Mutations in a nanobody that targets a HAD family hydrolase

The target is a HAD family hydrolase from Rhizobium, and the binder is a nanobody of 119 residues. Residues are numbered sequentially along each chain.

Target sequence: MLKWMIFDADGVLVDSELVAAVVLTEQLTKAGVAISGQFVRSCLMGRTRTGVERILRRYFQFIVPSTFWESYYIERACRFEKELAIVPEAANCIQAFRDKGIKTVVATDASQSKVSRNFEIVGLTAMFDFPIISGAALATSKRSKTYFARVLELLNVDAEECAFIDDRCFSARNAMHMGIRSYGYVGPGAHGDSLRFSKANIPMILNLGDLVQIASCD

Starting nanobody sequence: EVQLVESGGGLVQPGGSLRLSCAASGRTLSDYVMGWFRQAPGQEREFVALIYPGDGSTDYSDSAKGRFTISRDNAKNTVYLQMNSLKPEDTGVYFCAAVSSDPDDDDYWGQGTQVTVSS

Predicted structure:
């Protein structure tokens, strides 16, 4: 019996990854890097700061200046205030789980403060049954099964009592390997991992409005 | 073990054409961004062309636009670079690369094939 639905935030509930990718592309282009928005979305978004720096140095011969990331974060925060949008059906999806007595929570690699502010901007602040579970606060990430073990511990539940949705295949795969029912979001605002979800045999969700029916029937 | 092997380089006169091939083995790379990079003598390596999984959309550097075409054949696990209207400035070693969006995946880089454009 499903007790918890666990949501990723960026790229599943809010279109923050799309907006962030636009800002990063603009800042890199301004710095003289011959890079497309599609490469940024496909190959840079979701990596650690160090991982992005490695790709830029290795493939674009660009050494990130010491001031680059602070400039980027300031501009990104400003852009979120103006352009951040809720993913279609996100609020309805969350409410539909709660109407069935299934508790909801957010699992993120982003900081709690970033996600909380983004939820304020789009109107999602009061829709969850547990504080945001940030990998940054736990000194781990969704790249590690350790993160998902900590989530199960914090919620005091078995993996079989949880479902998880993320727009990144590595994250959904790690949750699945812990025994959590896992889904890949591939609709508007998502990273675009559909080929990887298919290869990993992870069920894909195009419209969040379908999720409660699919996850509750399993 | 995954390998990328470039071929099709050579000596060509200005205005000529070459078709480079990059055969991948050891893993199907249909879900990778595949690309060509080049390094001219005394220059840093530069991006030439990229092709994306799924819809097969492409990116080209300013120097490659209009003259070069990247394509892929997923059934053969192979990426191509058709180079037309070649100029002496196109001389260099051309490397094939595969970059994944999944941070758990390795990225791959070939050993390169020499292209020389000279009269």

All structures and effects described here were computed from models of the complex and the scoring of its interface; none was measured by experiment.

Trial 1 makes two mutations in the starting nanobody, which serves as the first reference: T to I at position 28, in CDR1, and P to I at position 53, in CDR2. The pair is predicted to be strongly deleterious, so the reference is unchanged. In the reference, the binder's P53 rests against L195 of the target, while T28 makes only slight contact with K199. The model does not place the double mutant reliably on the target, so there are no new contacts to compare. Isoleucine is as nonpolar as proline, so a loss of greasy character at position 53 does not explain the result, and the contacts offer no other reason.

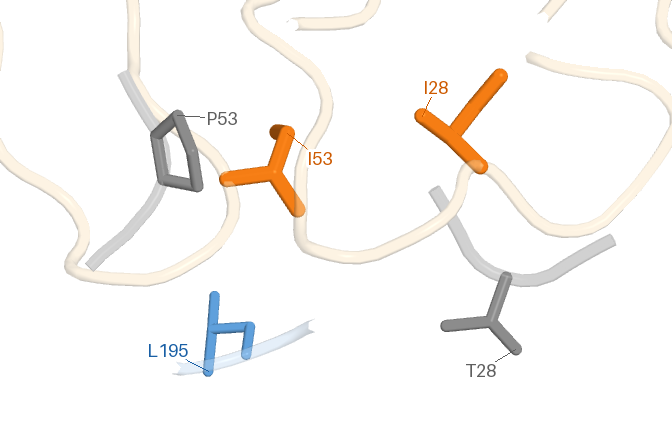
Close-up of P53I and T28I (old side chains gray, new ones orange), with target residue L195 in blue. In every panel, a dashed line is a polar contact in that particular model; the description keeps to bonds found in a majority of the models.

Trial 2 turns to CDR3 of the same reference, with S to L at position 101 and D to S at position 102. This variant ranks worse in the predictions, and the reference stays. Before the change, S101 hydrogen-bonds to the target's D193 and R196, and its backbone hydrogen-bonds to R168. D102 forms a salt bridge with R173 and lies against R196. Afterwards L101 sits against S42 with none of those hydrogen bonds, and S102 keeps only the contact with R196. A likely reason is that leucine's side chain cannot hydrogen-bond in this polar, basic part of the target. The lost salt bridge may also matter, and the trial cannot separate the two.

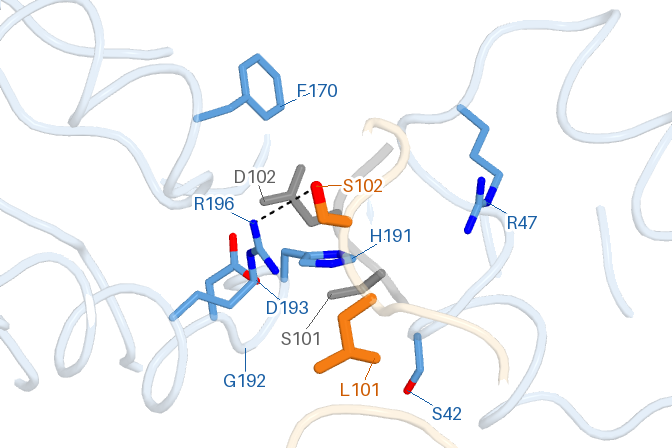
Close-up of S101L and D102S, with target residues S42, R47, F170, H191, G192, D193 and R196.

Trial 3 combines P to L at position 53, in CDR2, with D to Q at position 102, in CDR3. Together they are predicted to be strongly deleterious, and the reference is kept. P53 loses its contact with L195, and L53 finds no steady partner on the target. At position 102, glutamine still lies against R196 and gains a hydrogen bond to D193, but the salt bridge with R173 is gone. Elsewhere in the binder, D31 loses its salt bridge with K199 and S101 its hydrogen bond to R196. Glutamine is uncharged, so it cannot replace the aspartate's attraction to the arginine, which may be part of the cost. How much each mutation contributes remains unknown.

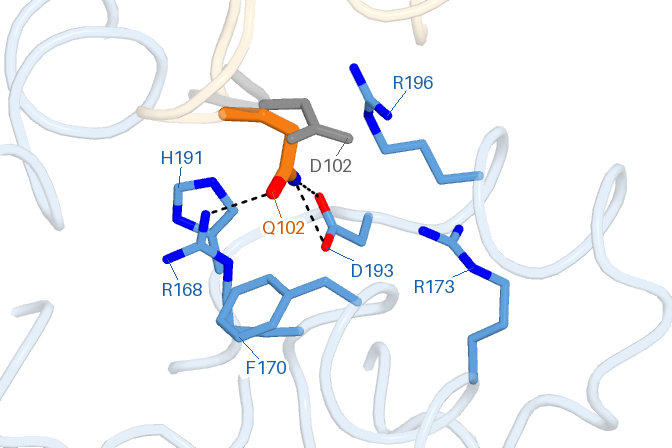
Close-up of D102Q, with target residues R168, F170, R173, H191, D193 and R196.

Trial 4 lengthens three acids of CDR3, changing D to E at positions 104, 105 and 107. The predicted effect is neutral, and the reference does not change. D104 has little contact with the target either way. The residue at 105 holds its salt bridge with R196 as aspartate or as glutamate. At position 107, the aspartate pairs with R54 and R58 and also hydrogen-bonds to Y59. The glutamate there keeps both salt bridges, adds one with R47 and touches I55, but gives up the hydrogen bond to Y59. The simplest inference is that the negative charge is what these positions supply, and all three mutations preserve it.

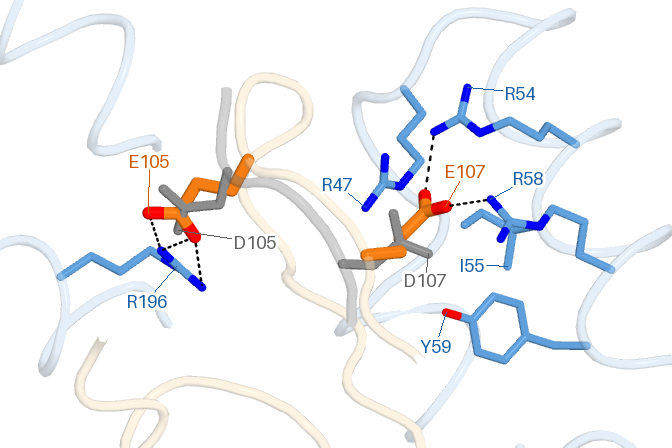
Close-up of D107E and D105E, with target residues R47, R54, I55, R58, Y59 and R196.

Trial 5 spreads three mutations over the three binding loops: S to D at position 30 in CDR1, D to E at position 59 in CDR2, and S to T at position 101 in CDR3. This combination ranks better in the predictions and becomes the new reference. S30 has only a faint contact with L195, whereas D30 forms a salt bridge with the target's K199. E59 keeps the hydrogen bond to S36 that D59 made. T101 retains the hydrogen bond to R196, now lies against S42, and makes its backbone hydrogen bond to H191 instead of R168; the bond to D193 is lost. D102 also loses its salt bridge with R173. An added negative charge facing a lysine is a plausible source of the gain, but the three mutations were not tested apart.

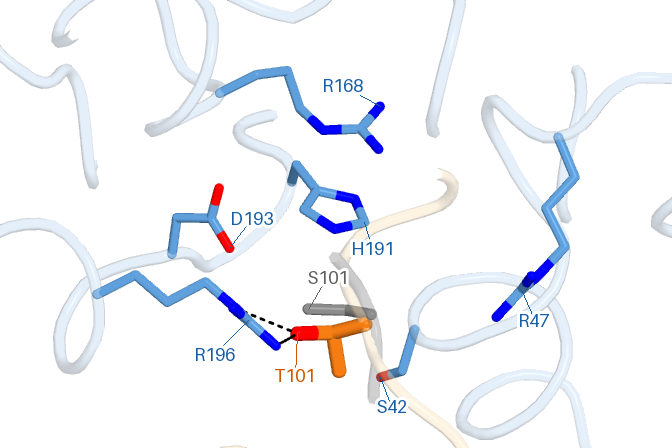
Close-up of S101T, with target residues S42, R47, R168, H191, D193 and R196.

Trial 6 starts from this new reference and changes D to G at position 31, in CDR1, and P to K at position 103, in CDR3. The result ranks worse, so the mutations are dropped. D31 holds R196 through a salt bridge and a backbone hydrogen bond, and G31 leaves only slight contact with R196 and L195. P103 lies against G46, R47 and F170. K103 instead reaches R47 and R143, and its positive charge comes close to that of R143. Both changes make the charges less favorable, one by removing an acid and the other by adding a base, which probably explains the predicted loss.

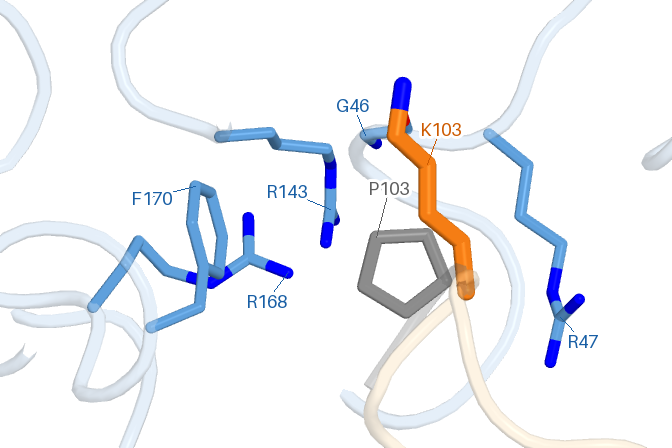
Close-up of P103K, with target residues G46, R47, R143, R168 and F170.

Trial 7 pairs D to S at position 30, in CDR1, with V to E at position 99, in CDR3. It is predicted to be strongly deleterious, and the reference stands. In the reference, D30 has its salt bridge with K199, and V99 sits against F39, C43 and Y59, a largely nonpolar patch of the target. The model cannot place this variant with confidence, so its new contacts are unknown. A charged glutamate is expected to suit that patch poorly, and this may weigh more than the return of serine at position 30, though the trial does not prove it.

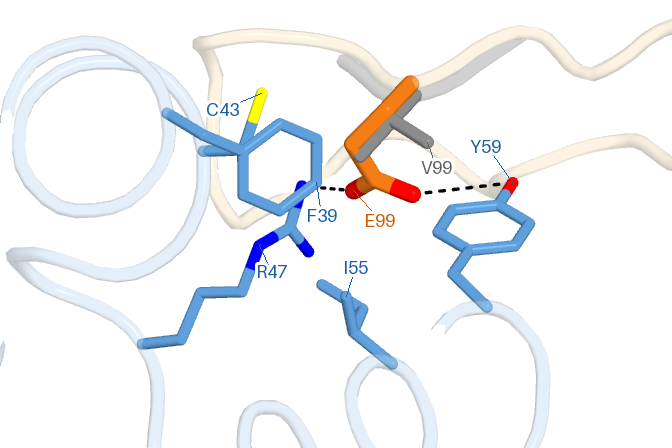
Close-up of V99E, with target residues F39, C43, R47, I55 and Y59.

Trial 8 tests E to D at position 59, in CDR2, together with T to R at position 101, in CDR3. The pair ranks worse in the predictions and is not carried forward. D59 makes the same hydrogen bond to S36 as E59 does. R101 still lies against S42 and keeps the backbone hydrogen bond to H191, but it exchanges the hydrogen bond to R196 for one from its side chain to the backbone of G192. D31 also loses its backbone hydrogen bond to R196. The likely problem is the positive charge of arginine in a region of the target that already contains R196 and R168.

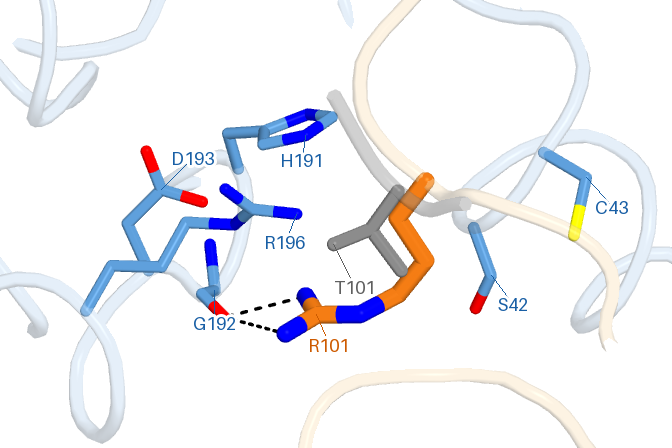
Close-up of T101R, with target residues S42, C43, H191, G192, D193 and R196.

Trial 9 changes D to Q at position 30, in CDR1, and D to W at position 104, in CDR3. The predicted effect is neutral, and the reference remains in place. Q30 gives up the salt bridge with K199 and keeps only weak contact there. D104 is paired with R143 through a salt bridge; W104 loses that pairing but lies against both R143 and F170. One reading is that the broad aromatic surface of tryptophan, next to a phenylalanine, makes up for the lost charges. Since the mutations were made together, this balance is only an inference.

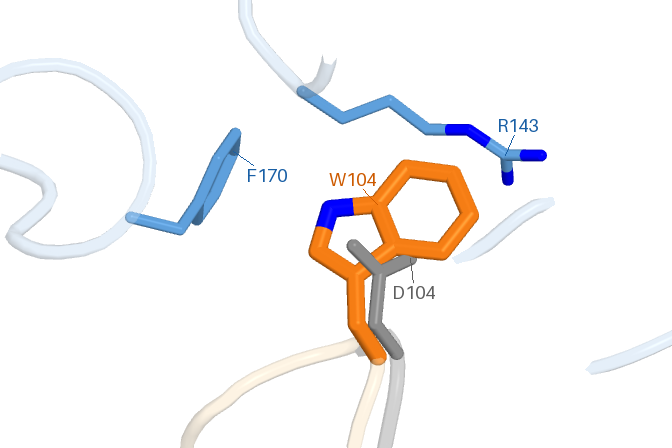
Close-up of D104W, with target residues R143 and F170.

Trial 10 places T to L at position 101 and D to S at position 102, both in CDR3. This variant ranks worse, and the reference is retained. L101 stays against S42, and its backbone hydrogen-bonds to R168 and H191, but the hydrogen bond that T101 makes to R196 disappears. Position 102 changes little, because in this reference D102 has only slight contacts with R47, F170 and R196, and S102 has the same ones. The missing hydroxyl at position 101 is therefore the more visible loss, although the trial does not isolate it.

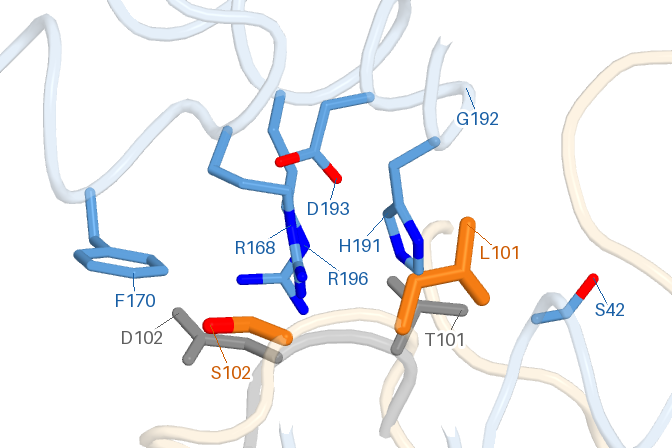
Close-up of T101L and D102S, with target residues S42, R168, F170, H191, G192, D193 and R196.

Trial 11 changes V to S at position 99 and D to Q at position 102, again in CDR3. The two are predicted to be strongly deleterious together, and neither is kept. S99 still touches F39, C43 and Y59, the same residues as V99, and Q102 lies more firmly against R196. The list of contacts therefore does not account for so large a drop. A possible reason is that serine, smaller and more polar than valine, is a poorer match for the nonpolar patch.

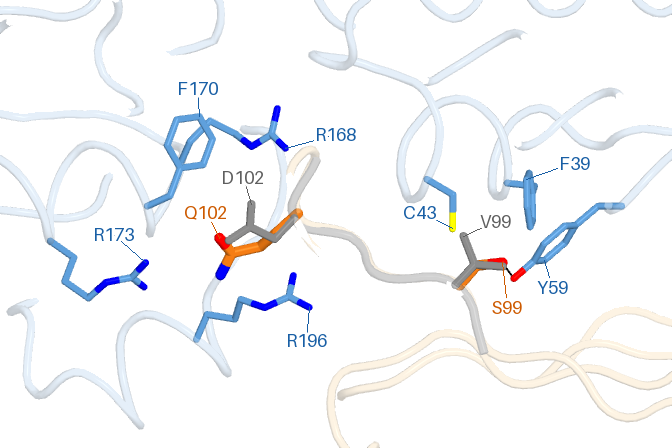
Close-up of V99S and D102Q, with target residues F39, C43, Y59, R168, F170, R173 and R196.

Trial 12 makes three neighboring mutations in CDR3: V to I at position 99, D to F at position 102 and P to Y at position 103. The combination is predicted to be neutral, and the reference stays as it is. I99 keeps all three contacts of V99. F102 lies against F170 and R196, where D102 has only slight contact. Y103 touches R47, R143 and F170 and gains a hydrogen bond to R143. Against these gains, D31 loses its backbone hydrogen bond to R196 and its close packing there. The new aromatic contacts may be offset by that loss in CDR1.

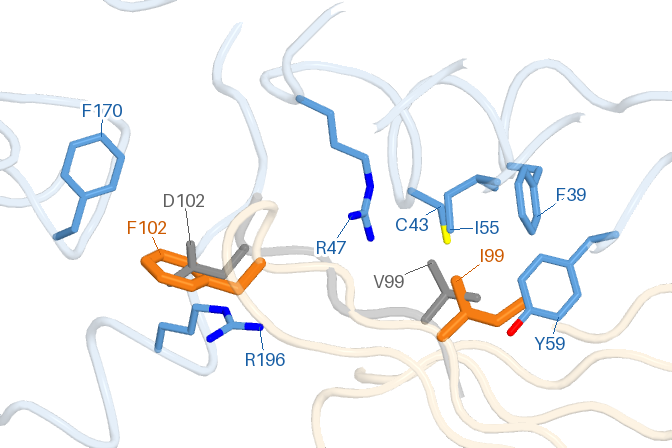
Close-up of V99I and D102F, with target residues F39, C43, R47, I55, Y59, F170 and R196.

Trial 13 combines L to F at position 50, in CDR2, with D to E at position 105, in CDR3. The variant is predicted to be beneficial and becomes the reference. F50 lies against the target's F39, as L50 did, and E105 preserves the salt bridge with R196. D31 gains contact with L195, while R45 and A97 lose contacts with Q61 and Y59. An aromatic ring facing F39 may be the source of the improvement, but the credit cannot be assigned with certainty.

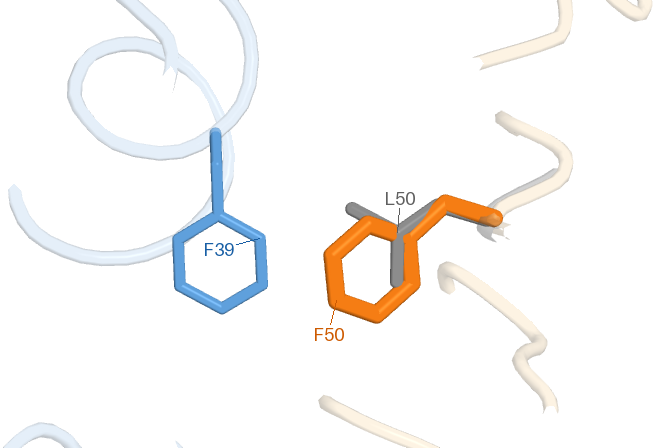
Close-up of L50F, with target residue F39.

Trial 14 introduces V to P at position 99 and D to S at position 102, both in CDR3. It ranks better than the reference in the predictions and takes its place. P99 touches F39, C43 and Y59, just as V99 did. D102 has a salt bridge with R173 in the outgoing reference; S102 loses it and keeps the contact with R196. Nearby, D107 gains a salt bridge with R58 and a hydrogen bond to Y59, and D104 now lies against F170 but loses its salt bridge with R143. Proline is nonpolar and so suits the patch as valine does, but the contacts do not show clearly why the pair comes out ahead.

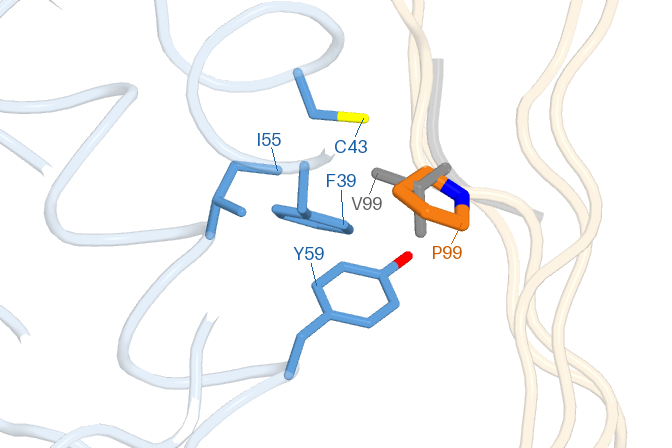
Close-up of V99P, with target residues F39, C43, I55 and Y59.

Trial 15 changes P to E at position 99, S to L at position 100 and E to V at position 105, all in CDR3. The triple mutant is predicted to be strongly deleterious, and the reference holds. E99 loses F39 but touches C43, I55 and Y59, and it gains a salt bridge with R47 and a hydrogen bond to Y59. L100 keeps the backbone hydrogen bond to R47. V105 cannot form the salt bridge that E105 makes with R196. That lost charge pair is the clearest cost, and the new contacts of E99 evidently do not compensate for it in the model.

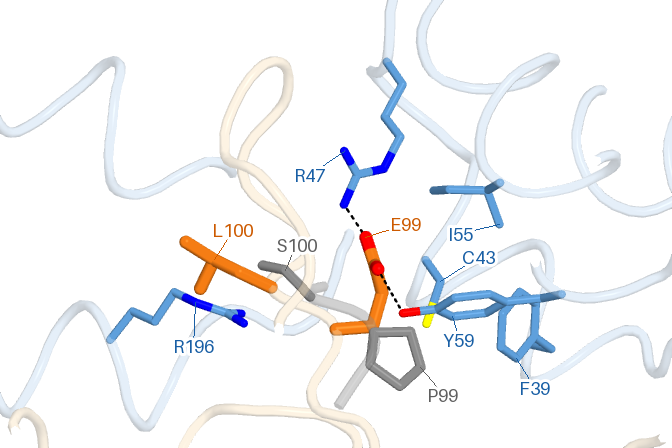
Close-up of P99E and S100L, with target residues F39, C43, R47, I55, Y59 and R196.

Trial 16 makes three mutations: Y to R at position 52 and S to L at position 57, both in CDR2, and D to Y at position 107, in CDR3. They are predicted to be strongly deleterious and are not carried forward. In the reference, Y52 lies against Q38, F39 and S42, and its side chain hydrogen-bonds to the backbone of F39. S57 hydrogen-bonds to Q38, and D107 pairs with R58 and contacts Y59. The model gives no reliable placement for the variant, so the new contacts cannot be read. Removing the acid that faces R58 is one likely cost among several.

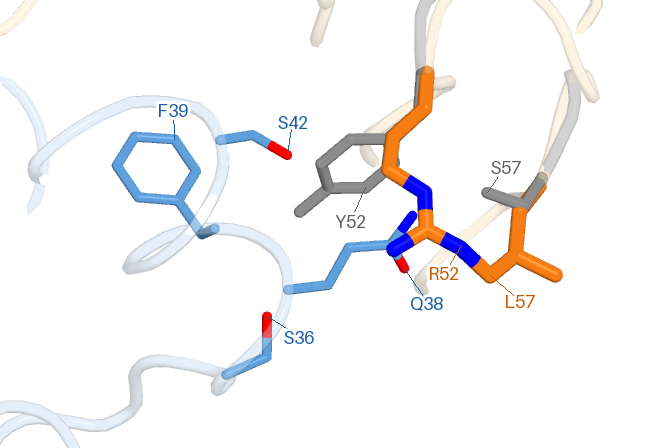
Close-up of Y52R and S57L, with the variant laid onto the earlier design's pose and target residues S36, Q38, F39 and S42.

Trial 17 changes Y to T at position 52 and G to I at position 54, both in CDR2. This pair also ranks far worse, and the reference is unchanged. T52 touches only Q38, losing F39, S42 and the hydrogen bond to the backbone of F39. Position 54 has little contact before or after, shifting from L195 to G192. The hydrogen bond from S57 to Q38 also disappears. Threonine is much smaller than tyrosine and has no ring, which probably explains the lost contacts.

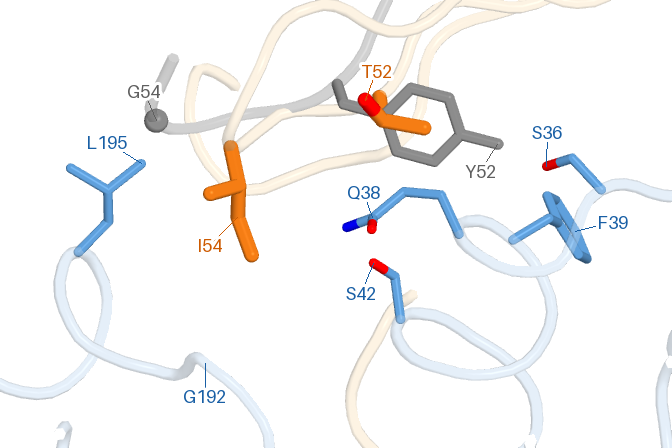
Close-up of Y52T and G54I, with target residues S36, Q38, F39, S42, G192 and L195.

The best design overall is the one from trial 14, and it is predicted to rank far better than the starting nanobody. It carries S30D, L50F, D59E, V99P, S101T, D102S and D105E.

Final nanobody sequence: EVQLVESGGGLVQPGGSLRLSCAASGRTLDDYVMGWFRQAPGQEREFVAFIYPGDGSTEYSDSAKGRFTISRDNAKNTVYLQMNSLKPEDTGVYFCAAPSTSPDEDDYWGQGTQVTVSS

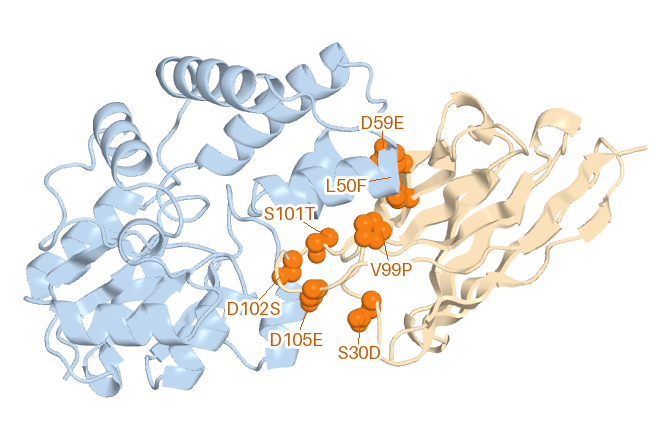
The whole final complex, with the target pale blue, the binder pale orange, and the side chains that differ from the start shown as orange spheres.

The predictions favor a binder that joins two kinds of surface on this target: a nonpolar patch around F39, C43 and Y59, and a basic region that includes R58, R143, R173, R196 and K199.

For the patch, position 99 favors a nonpolar side chain. Valine, isoleucine and proline all appear in designs that hold up, while every trial with glutamate or serine there ranks far worse, though always with other mutations present. Position 50 also favors a nonpolar residue, and phenylalanine is a promising choice. Position 52 is best left as tyrosine, since both trials that replace it fare badly.

For the basic region, acids are favored at positions 31, 105 and 107, where aspartate and glutamate seem interchangeable at 105 and 107. An acid at position 30 can pair with K199, but a neutral trial without it suggests that it is helpful rather than essential. Added positive charge is best avoided: lysine at 103 and arginine at 101 both appear in variants that rank worse.

Position 101 favors a small side chain with a hydroxyl, such as threonine, over leucine or arginine. Position 59 hydrogen-bonds to S36 equally well as aspartate or glutamate. Position 53 is safest as proline, although the contacts do not say why. Positions 102 and 104 are more tolerant: 104 accepts aspartate, glutamate or tryptophan, and serine at 102 appears in both better and worse variants, so its effect seems to depend on its partners. Because the mutations were always tested in groups, these preferences are best treated as predictions to be checked one position at a time.